# Substitutions at the interface of a nanobody and a bacterial hydrolase

The target was L-2-amino-thiazoline-4-carboxylic acid hydrolase from the Terrabacteria group, with the sequence: MKRSYIEESFDEMAREASADRADALVRKMQERLSVLRRENADASKERMRHLESQILPSIAAYETLQDVMPKEEAFLAIHACVESNAWKKRKGFERLMHVPGMYRLMPWVFAKGTRASFNEAAGFEADEIQIGDGVWRIDMAKCPYYDVCGAYGCPELCGCFCDSDDICYADLHPKLIWHRTKTLGRGDDCCDFSLRIEGR

The starting binder was a nanobody (VHH) of 119 residues: QVQLQESGGGLVQAGGSLRLSCAASERVDSIFSMGWYRQAPGKEREFVATIISDGSTVYADSVKGRFTISRDNAKNTVYLQMNSLKPEDTAVYYCAAFEIIDGKFNVYWGQGTQVTVSS

In silico complex, binder last:
Amino acid sequence: MKRSYIEESFDEMAREASADRADALVRKMQERLSVLRRENADASKERMRHLESQILPSIAAYETLQDVMPKEEAFLAIHACVESNAWKKRKGFERLMHVPGMYRLMPWVFAKGTRASFNEAAGFEADEIQIGDGVWRIDMAKCPYYDVCGAYGCPELCGCFCDSDDICYADLHPKLIWHRTKTLGRGDDCCDFSLRIEGR
Amino acid sequence: QVQLQESGGGLVQAGGSLRLSCAASERVDSIFSMGWYRQAPGKEREFVATIISDGSTVYADSVKGRFTISRDNAKNTVYLQMNSLKPEDTAVYYCAAFEIIDGKFNVYWGQGTQVTVSS
Repeated sequence: MKRSYIEESFDEMAREASADRADALVRKMQERLSVLRRENADASKERMRHLESQILPSIAAYETLQDVMPKEEAFLAIHACVESNAWKKRKGFERLMHVPGMYRLMPWVFAKGTRASFNEAAGFEADEIQIGDGVWRIDMAKCPYYDVCGAYGCPELCGCFCDSDDICYADLHPKLIWHRTKTLGRGDDCCDFSLRIEGR
Repeated sequence: QVQLQESGGGLVQAGGSLRLSCAASERVDSIFSMGWYRQAPGKEREFVATIISDGSTVYADSVKGRFTISRDNAKNTVYLQMNSLKPEDTAVYYCAAFEIIDGKFNVYWGQGTQVTVSS
């Protein structure tokens, strides 16, 4: 299994936090991640993809950084790491927007992607409010990013992933409108995602 | 690597019809849509119609109601039925296939087929 971008970034985070403790911090983060993986070993393939790519490495890194910095500084480090990765993903969407008329397909692309990756097997509960006619509109009432971070005592980390959605998807094309006003991480009853072609 | 071959273009009078075909050299499971674009002399290539792997269709406003896209999966072929043709439909029509693998977008283009609509 390929190392997550959080694991790859942690070496530098540890050196910046404490040069003389960096090796110990990296070892502790990897040991914690191993424990987290074992505790979640029964997860479905779909759920494990989310756990291993972002959730568990973020928890392990966040906890480990707190050995050498205040909780708030550790949060900002993880948030910056997640944001940096979101900008890389956004560049792929920006390149896609250069294909003439591609913005017209994006609600369908989102519908297909959501059903494939953000499904009940992964631990999501989505109500499809409107799919079609240039609209992808869902309410996400349950989310493993929120649930698992909460189960490990760090529900605030969910906000990093919520913010990354805005970075990836907002303002990709003048006629493609991204909208989300509620998140589970802020205490709302759902995440109210919307991607729609202007005028629809 | 998928190769796309267009056919069915030609000269037709305004109000007439043509049917374009685009045959793919092989089935590719990672292709999420196939469709048609067109380019008139001196203009940028523009979207015409696409059919998504789930059968859903998307049309440019300028052709909606006049053009119909369809697919024959057994032949790996996409068709564009063009009715009520107008001189402004004159262009080279390109077939395109869109693929997404691990967040990377690939586009395969055909060589194009000329459609000329005389007034």

The site comprised target residues R49, G92, F93, L96, M102, R104, L105, W108, V109 and K112 in helices, together with V99, P100 and G101 in a loop. It was thus largely hydrophobic, with a few basic side chains. Numbering is sequential along each chain and follows no antibody scheme.

Nothing was assayed, and all structures and effects on binding were computed. At each step, a script made one or more substitutions in the parent sequence, meaning the best design up to that point, and the variant was compared with that parent.

## CDR2 and the target helix bearing W108

The first step combined T50V and D54S in the binder's CDR2 with I100L in CDR3, and was predicted to impair binding. The substitutions removed a hydroxyl, removed a negative charge and moved the branch point of an aliphatic side chain. Neither the starting design nor the variant could be placed reliably on the target, so contacts offered no explanation. The parent sequence was kept.

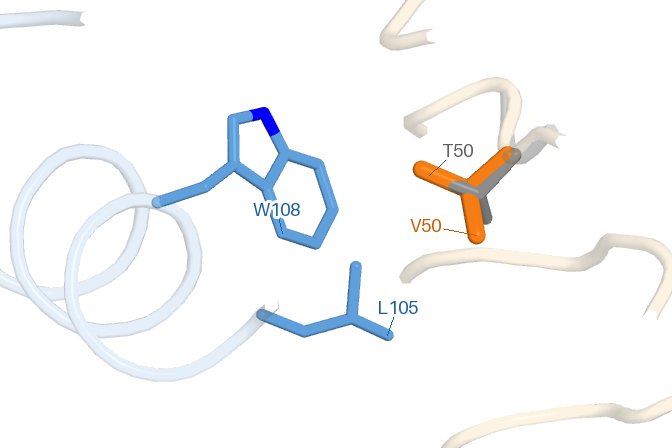
T50V near target L105 and W108, with the old binder laid onto the new pose; the old side chain is gray, the new one orange and the target's residues blue. The close-ups each come from a single predicted structure, whose polar contacts are dashed; a bond that most other predictions lack is treated as absent in the text.

In silico, S53L lowered affinity for the target. Exchanging this small polar CDR2 residue for leucine left the binding mode as uncertain as before, so the loss could not be traced to a contact. The variant was set aside.

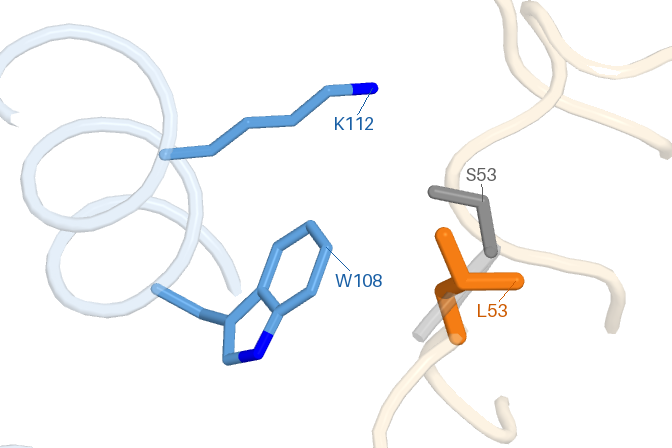
S53L with target W108 and K112.

S56N, also in CDR2, was predicted to render the binder far more potent at binding than the parent sequence. The nanobody now adopted a well-defined pose, with N56 resting against target W108. Asparagine reaches further than serine, and its flat amide can lie against an indole ring, which may have helped to settle the loop. N56 was carried forward.

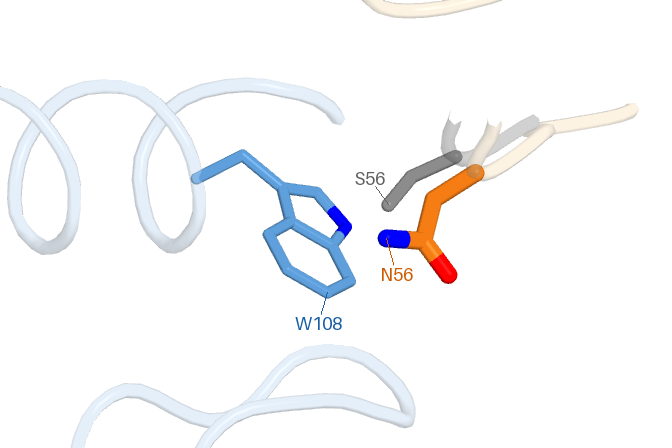
S56N beside target W108.

## CDR1, CDR2 and CDR3 along the helical surface

The modelled consequence of F32H, in CDR1, was greatly weakened binding. In the parent sequence, F32 lay against target W108, V109 and K112, whereas the histidine variant had no dependable pose. An indole, a valine and the aliphatic stem of a lysine make a nonpolar surface, which probably suited phenylalanine better than the smaller, more polar imidazole. F32 was retained.

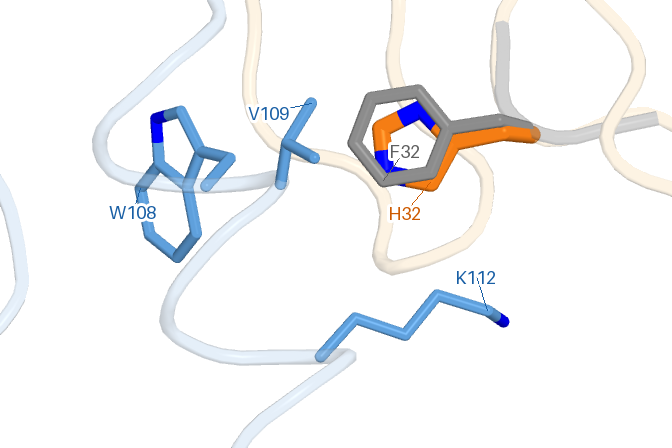
F32H with target W108, V109 and K112, the variant laid onto the earlier design's pose.

Checked together in silico, S53L and Y59E in CDR2 and F98L in CDR3 looked like a large upgrade. Binder S53 had grazed target K112, while L53 made no lasting contact. Binder position 59 stayed in marginal contact with target R104, although glutamate brought a complementary charge. Binder F98 had pressed against target L96, M102 and V109, which L98 only brushed. Elsewhere, the binder's framework residue Y37 lost both its packing on target P100 and its hydrogen bond to that residue's backbone.

These lighter contacts did not explain the gain, and this step alone could not assign it to any one substitution. All three entered the parent sequence, including S53L, which had been unfavorable alone in the starting design.

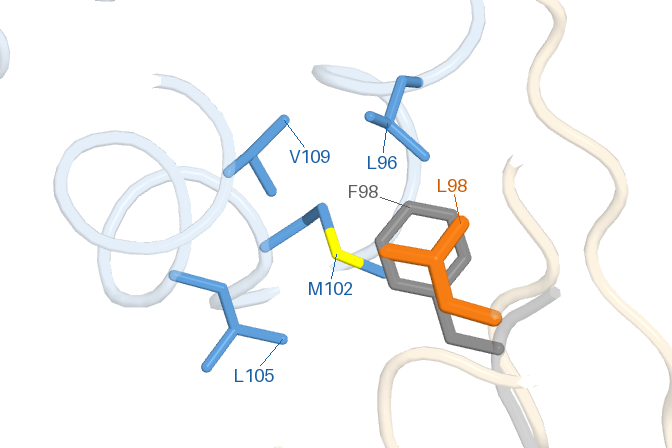
F98L among target L96, M102, L105 and V109.

The CDR2 combination of D54S, N56S and E59Y probably impaired binding, according to the model. Binder position 54 lost its faint contact with target W108, while S56 still lay against that tryptophan and Y59 still skimmed target R104. Removing two acidic residues may have reduced attraction to the basic residues of the site, and the step also undid the favorable S56N. These effects could not be separated, and the parent sequence stood.

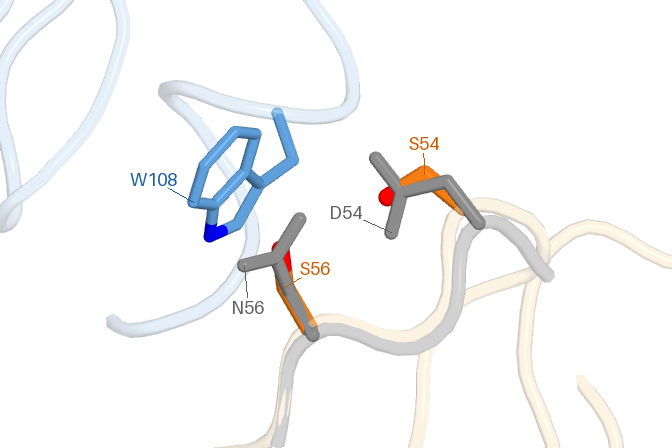
N56S and D54S beside target W108.

In silico, D54A and V58I in CDR2, together with F105Y in CDR3, sharply lowered affinity. In the parent sequence, D54 lay at the edge of target W108, V58 sat against target R104 and L105, and F105 covered target G92, F93 and L96. The variant could not be positioned with confidence and was dropped. Glycine leaves a shallow hollow on a helix where a ring can approach closely, so an added hydroxyl may have been hard to accommodate there. The bulkier isoleucine or the lost charge could equally have contributed.

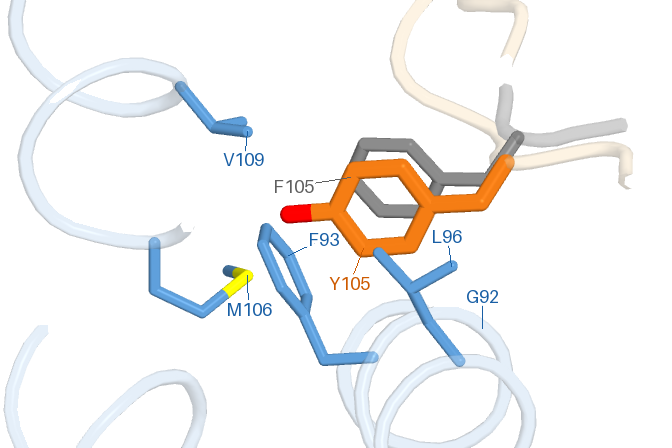
F105Y with target G92, F93, L96, M106 and V109, the variant laid onto the earlier design's pose.

F32W was expected to leave the binder much less potent at binding than the parent sequence. The tryptophan kept the contacts with target V109 and K112 and reached target G113, but no longer engaged target W108. Binder L98 also settled more firmly on target L96, without rescuing the variant. Taken with F32H, this suggested that the position needed the particular size and shape of phenylalanine, which was kept.

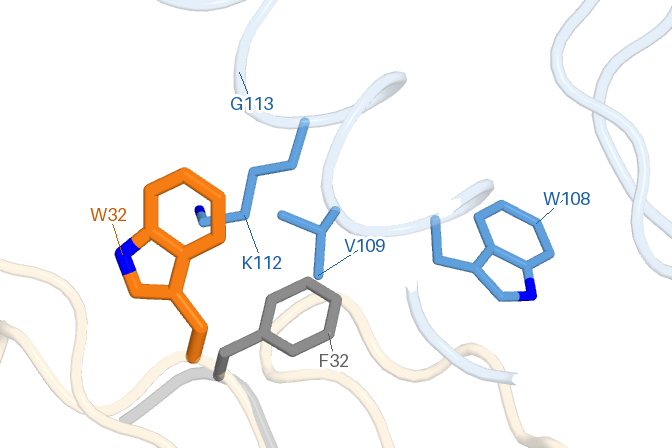
F32W with target W108, V109, K112 and G113.

## The CDR loops around target L96, L105 and V109

The computed consequence of combining F32T, L98I and F105E was severely weakened binding. Both binder phenylalanines had been lying on nonpolar surface, F32 around target W108 and F105 around target F93, while L98 had made only light contacts. No reliable pose remained. Threonine could hardly have covered the same area as a phenyl ring, and glutamate would have been costly to bury on a hydrophobic patch, but the loss could not be divided among the three substitutions. None was kept.

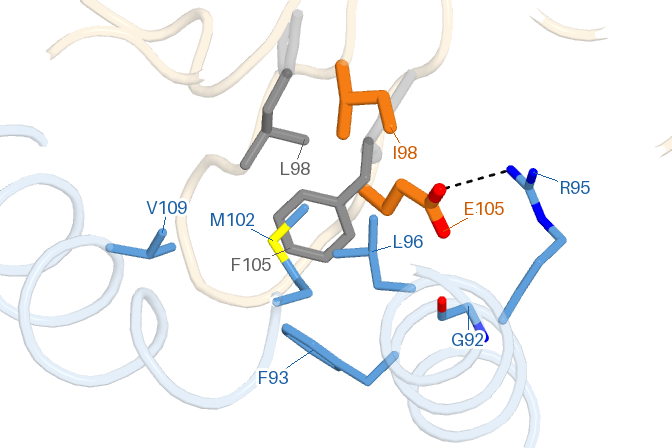
F105E and L98I with target G92, F93, R95, L96, M102 and V109.

Examined in silico, L98W looked like a major downgrade. Leucine had only lightly touched target L96, M102 and V109, yet with tryptophan in its place the binder lost its defined pose. The indole was probably too large for the space at the base of CDR3, a reminder that light contact need not signal a cavity to be filled. L98 remained.

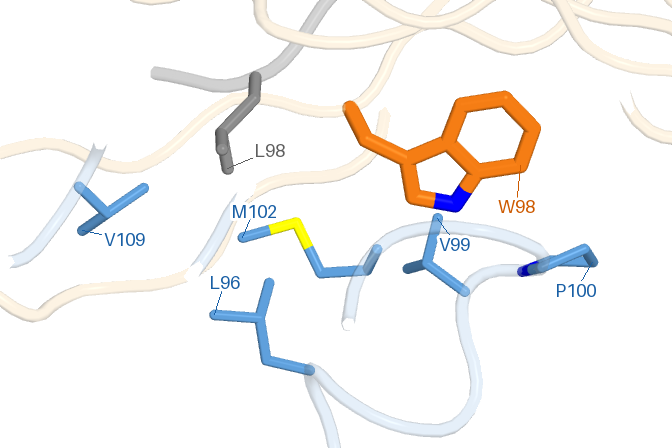
L98W with target L96, V99, P100, M102 and V109.

S33Y in CDR1, with D54S and N56S in CDR2, was predicted to impair binding greatly. Binder S33 had just reached target L105, while D54 had brushed target W108 and N56 had rested on it. The variant found no convincing placement and was discarded. Tyrosine may have crowded the target helix, although the other two substitutions had already appeared in an unfavorable combination.

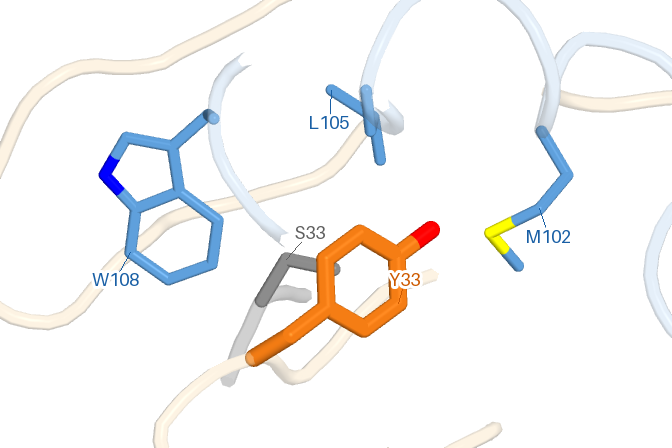
S33Y with target M102, L105 and W108.

In silico, S33G, N56W and F105I together lowered affinity by a wide margin. The substitutions fell one in each CDR, at residues that had faced target L105, target W108 and the patch around target F93, respectively. The pose became uncertain, and the parent sequence was unchanged. A more flexible CDR1, excess bulk in CDR2 and the loss of a flat ring in CDR3 were all plausible causes.

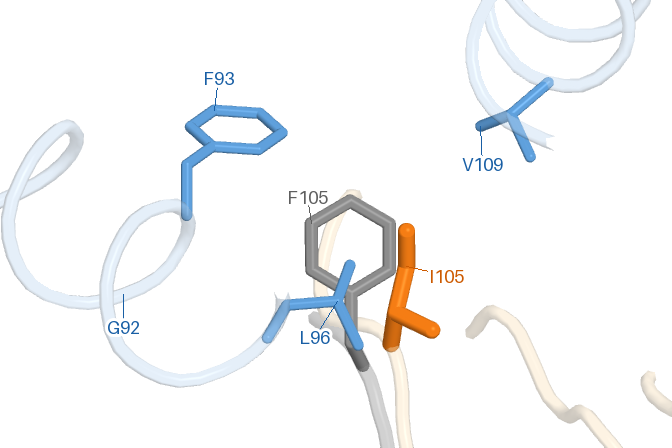
F105I with target G92, F93, L96 and V109.

F32Y appeared in the model to render the binder far less potent at binding than the parent sequence. The nanobody took up a different pose, in which Y32 met target L76 in place of W108, V109 and K112. Since tyrosine adds only a hydroxyl, the original environment probably lacked either room or a polar partner for that group. F32 again stayed.

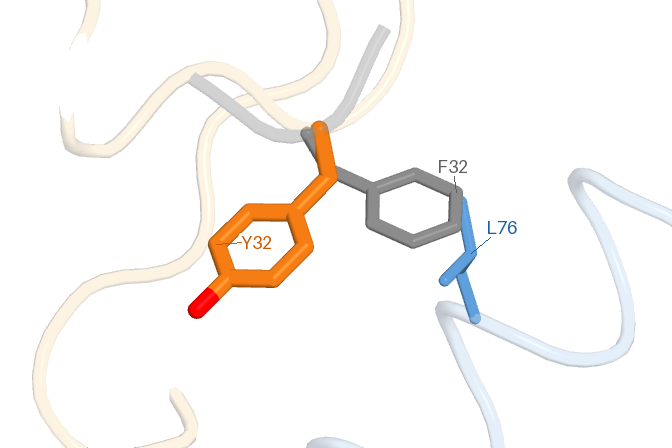
F32Y with target L76, the old binder laid onto the new pose.

## CDR3, CDR2 and the framework near the target loop

The predicted consequence of the reversion L98F was greatly weakened binding. Phenylalanine made firm contact with target L96 and M102, which leucine had only grazed, and binder Y37 regained its packing and backbone hydrogen bond at target P100. However, the binder's framework residue W109 lost its contact with target V99. The ring may have changed how the framework sat on the target loop, though the contacts did not fully explain so large a loss. By isolating position 98, this step indicated that F98L had probably contributed to the earlier triple substitution's gain. Leucine was kept.

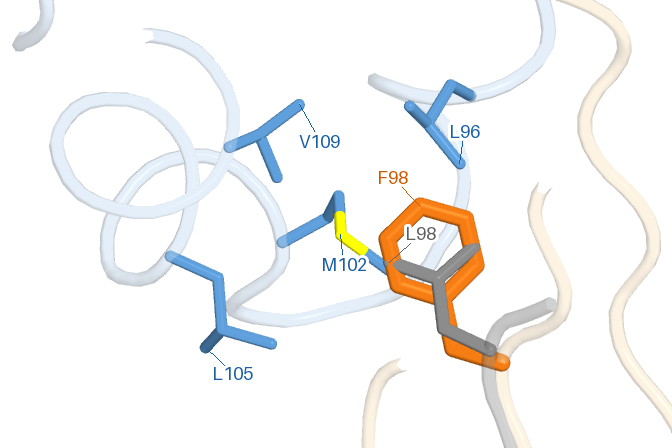
L98F among target L96, M102, L105 and V109.

Checked in silico, F105T looked like a large downgrade. The binder's phenyl ring had spanned target G92, F93 and L96, and without it no trustworthy pose was found. A short, polar, branched side chain presumably could not cover that patch. Here position 105 was changed alone, which gave direct support for retaining phenylalanine.

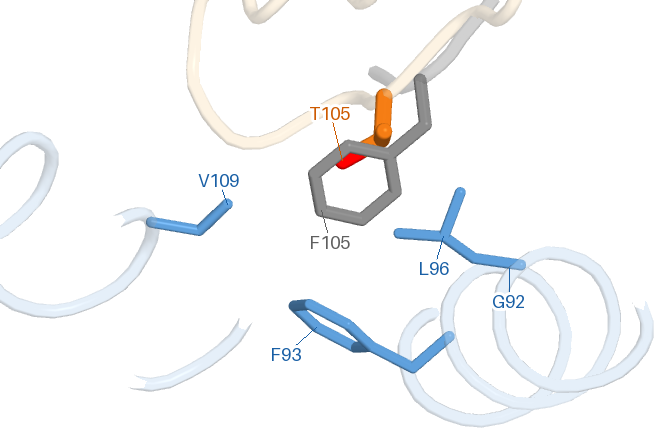
F105T with target G92, F93, L96 and V109.

T50M, in CDR2, probably improved binding, as judged by the model. Both threonine and methionine lay against target L105, but in the variant binder Y37 recovered its hydrogen bond to the backbone of target P100. The longer, flexible, nonpolar side chain may have fitted the target leucine better and allowed the framework to settle against the loop. M50 was carried forward.

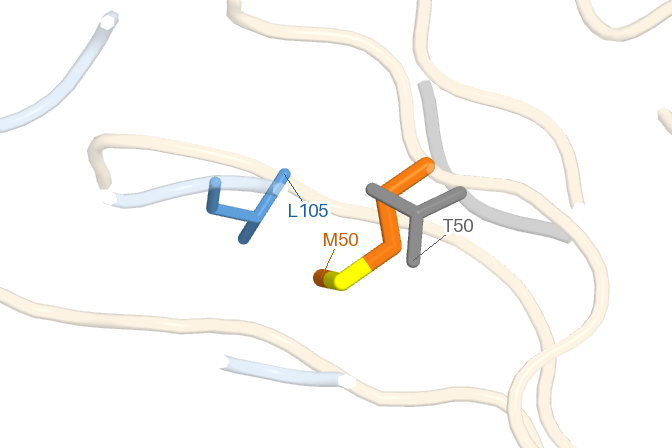
T50M beside target L105.

## The interface as a whole

The best-ranked design carried T50M, S53L, S56N, Y59E and F98L, and was predicted to bind far better than the starting design, with a confidently modelled interface.

Its sequence was: QVQLQESGGGLVQAGGSLRLSCAASERVDSIFSMGWYRQAPGKEREFVAMIILDGNTVEADSVKGRFTISRDNAKNTVYLQMNSLKPEDTAVYYCAALEIIDGKFNVYWGQGTQVTVSS

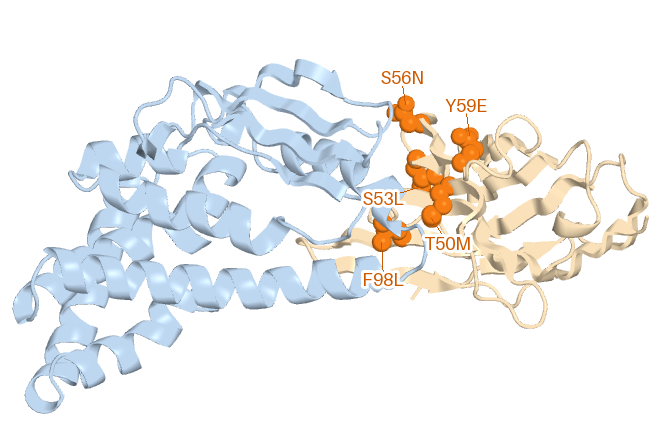
The whole final complex, with the target pale blue, the binder pale orange and the side chains that differ from the start as orange spheres.

The predictions favored a mostly nonpolar binding surface built around two binder phenylalanines: F32 on target W108, V109 and K112, and F105 on target G92, F93, L96 and V109. They also favored methionine over threonine at binder position 50, against target L105, and asparagine over serine at 56, against target W108. At binder position 98, a lightly touching leucine was preferred to either aromatic residue tried.

Several other binder residues carried the modelled interface but were never varied alone. I52 lay on target W108, V58 on target R104 and L105, and I100 on target V109, while D102 formed a salt bridge with target R49. Framework aromatics covered the target loop, with Y37 on target V99 and P100, F47 on target G101 and R104, and W109 on target V99. Acidic residues at binder positions 54 and 59 were supported only by combined substitutions.

The predictions argued against histidine, tyrosine or tryptophan at binder position 32, aromatic bulk at 98 and the loss of phenylalanine at 105. On this surface they favored a close match of side-chain size and polarity, and a larger residue or a firmer local contact did not reliably give a better design.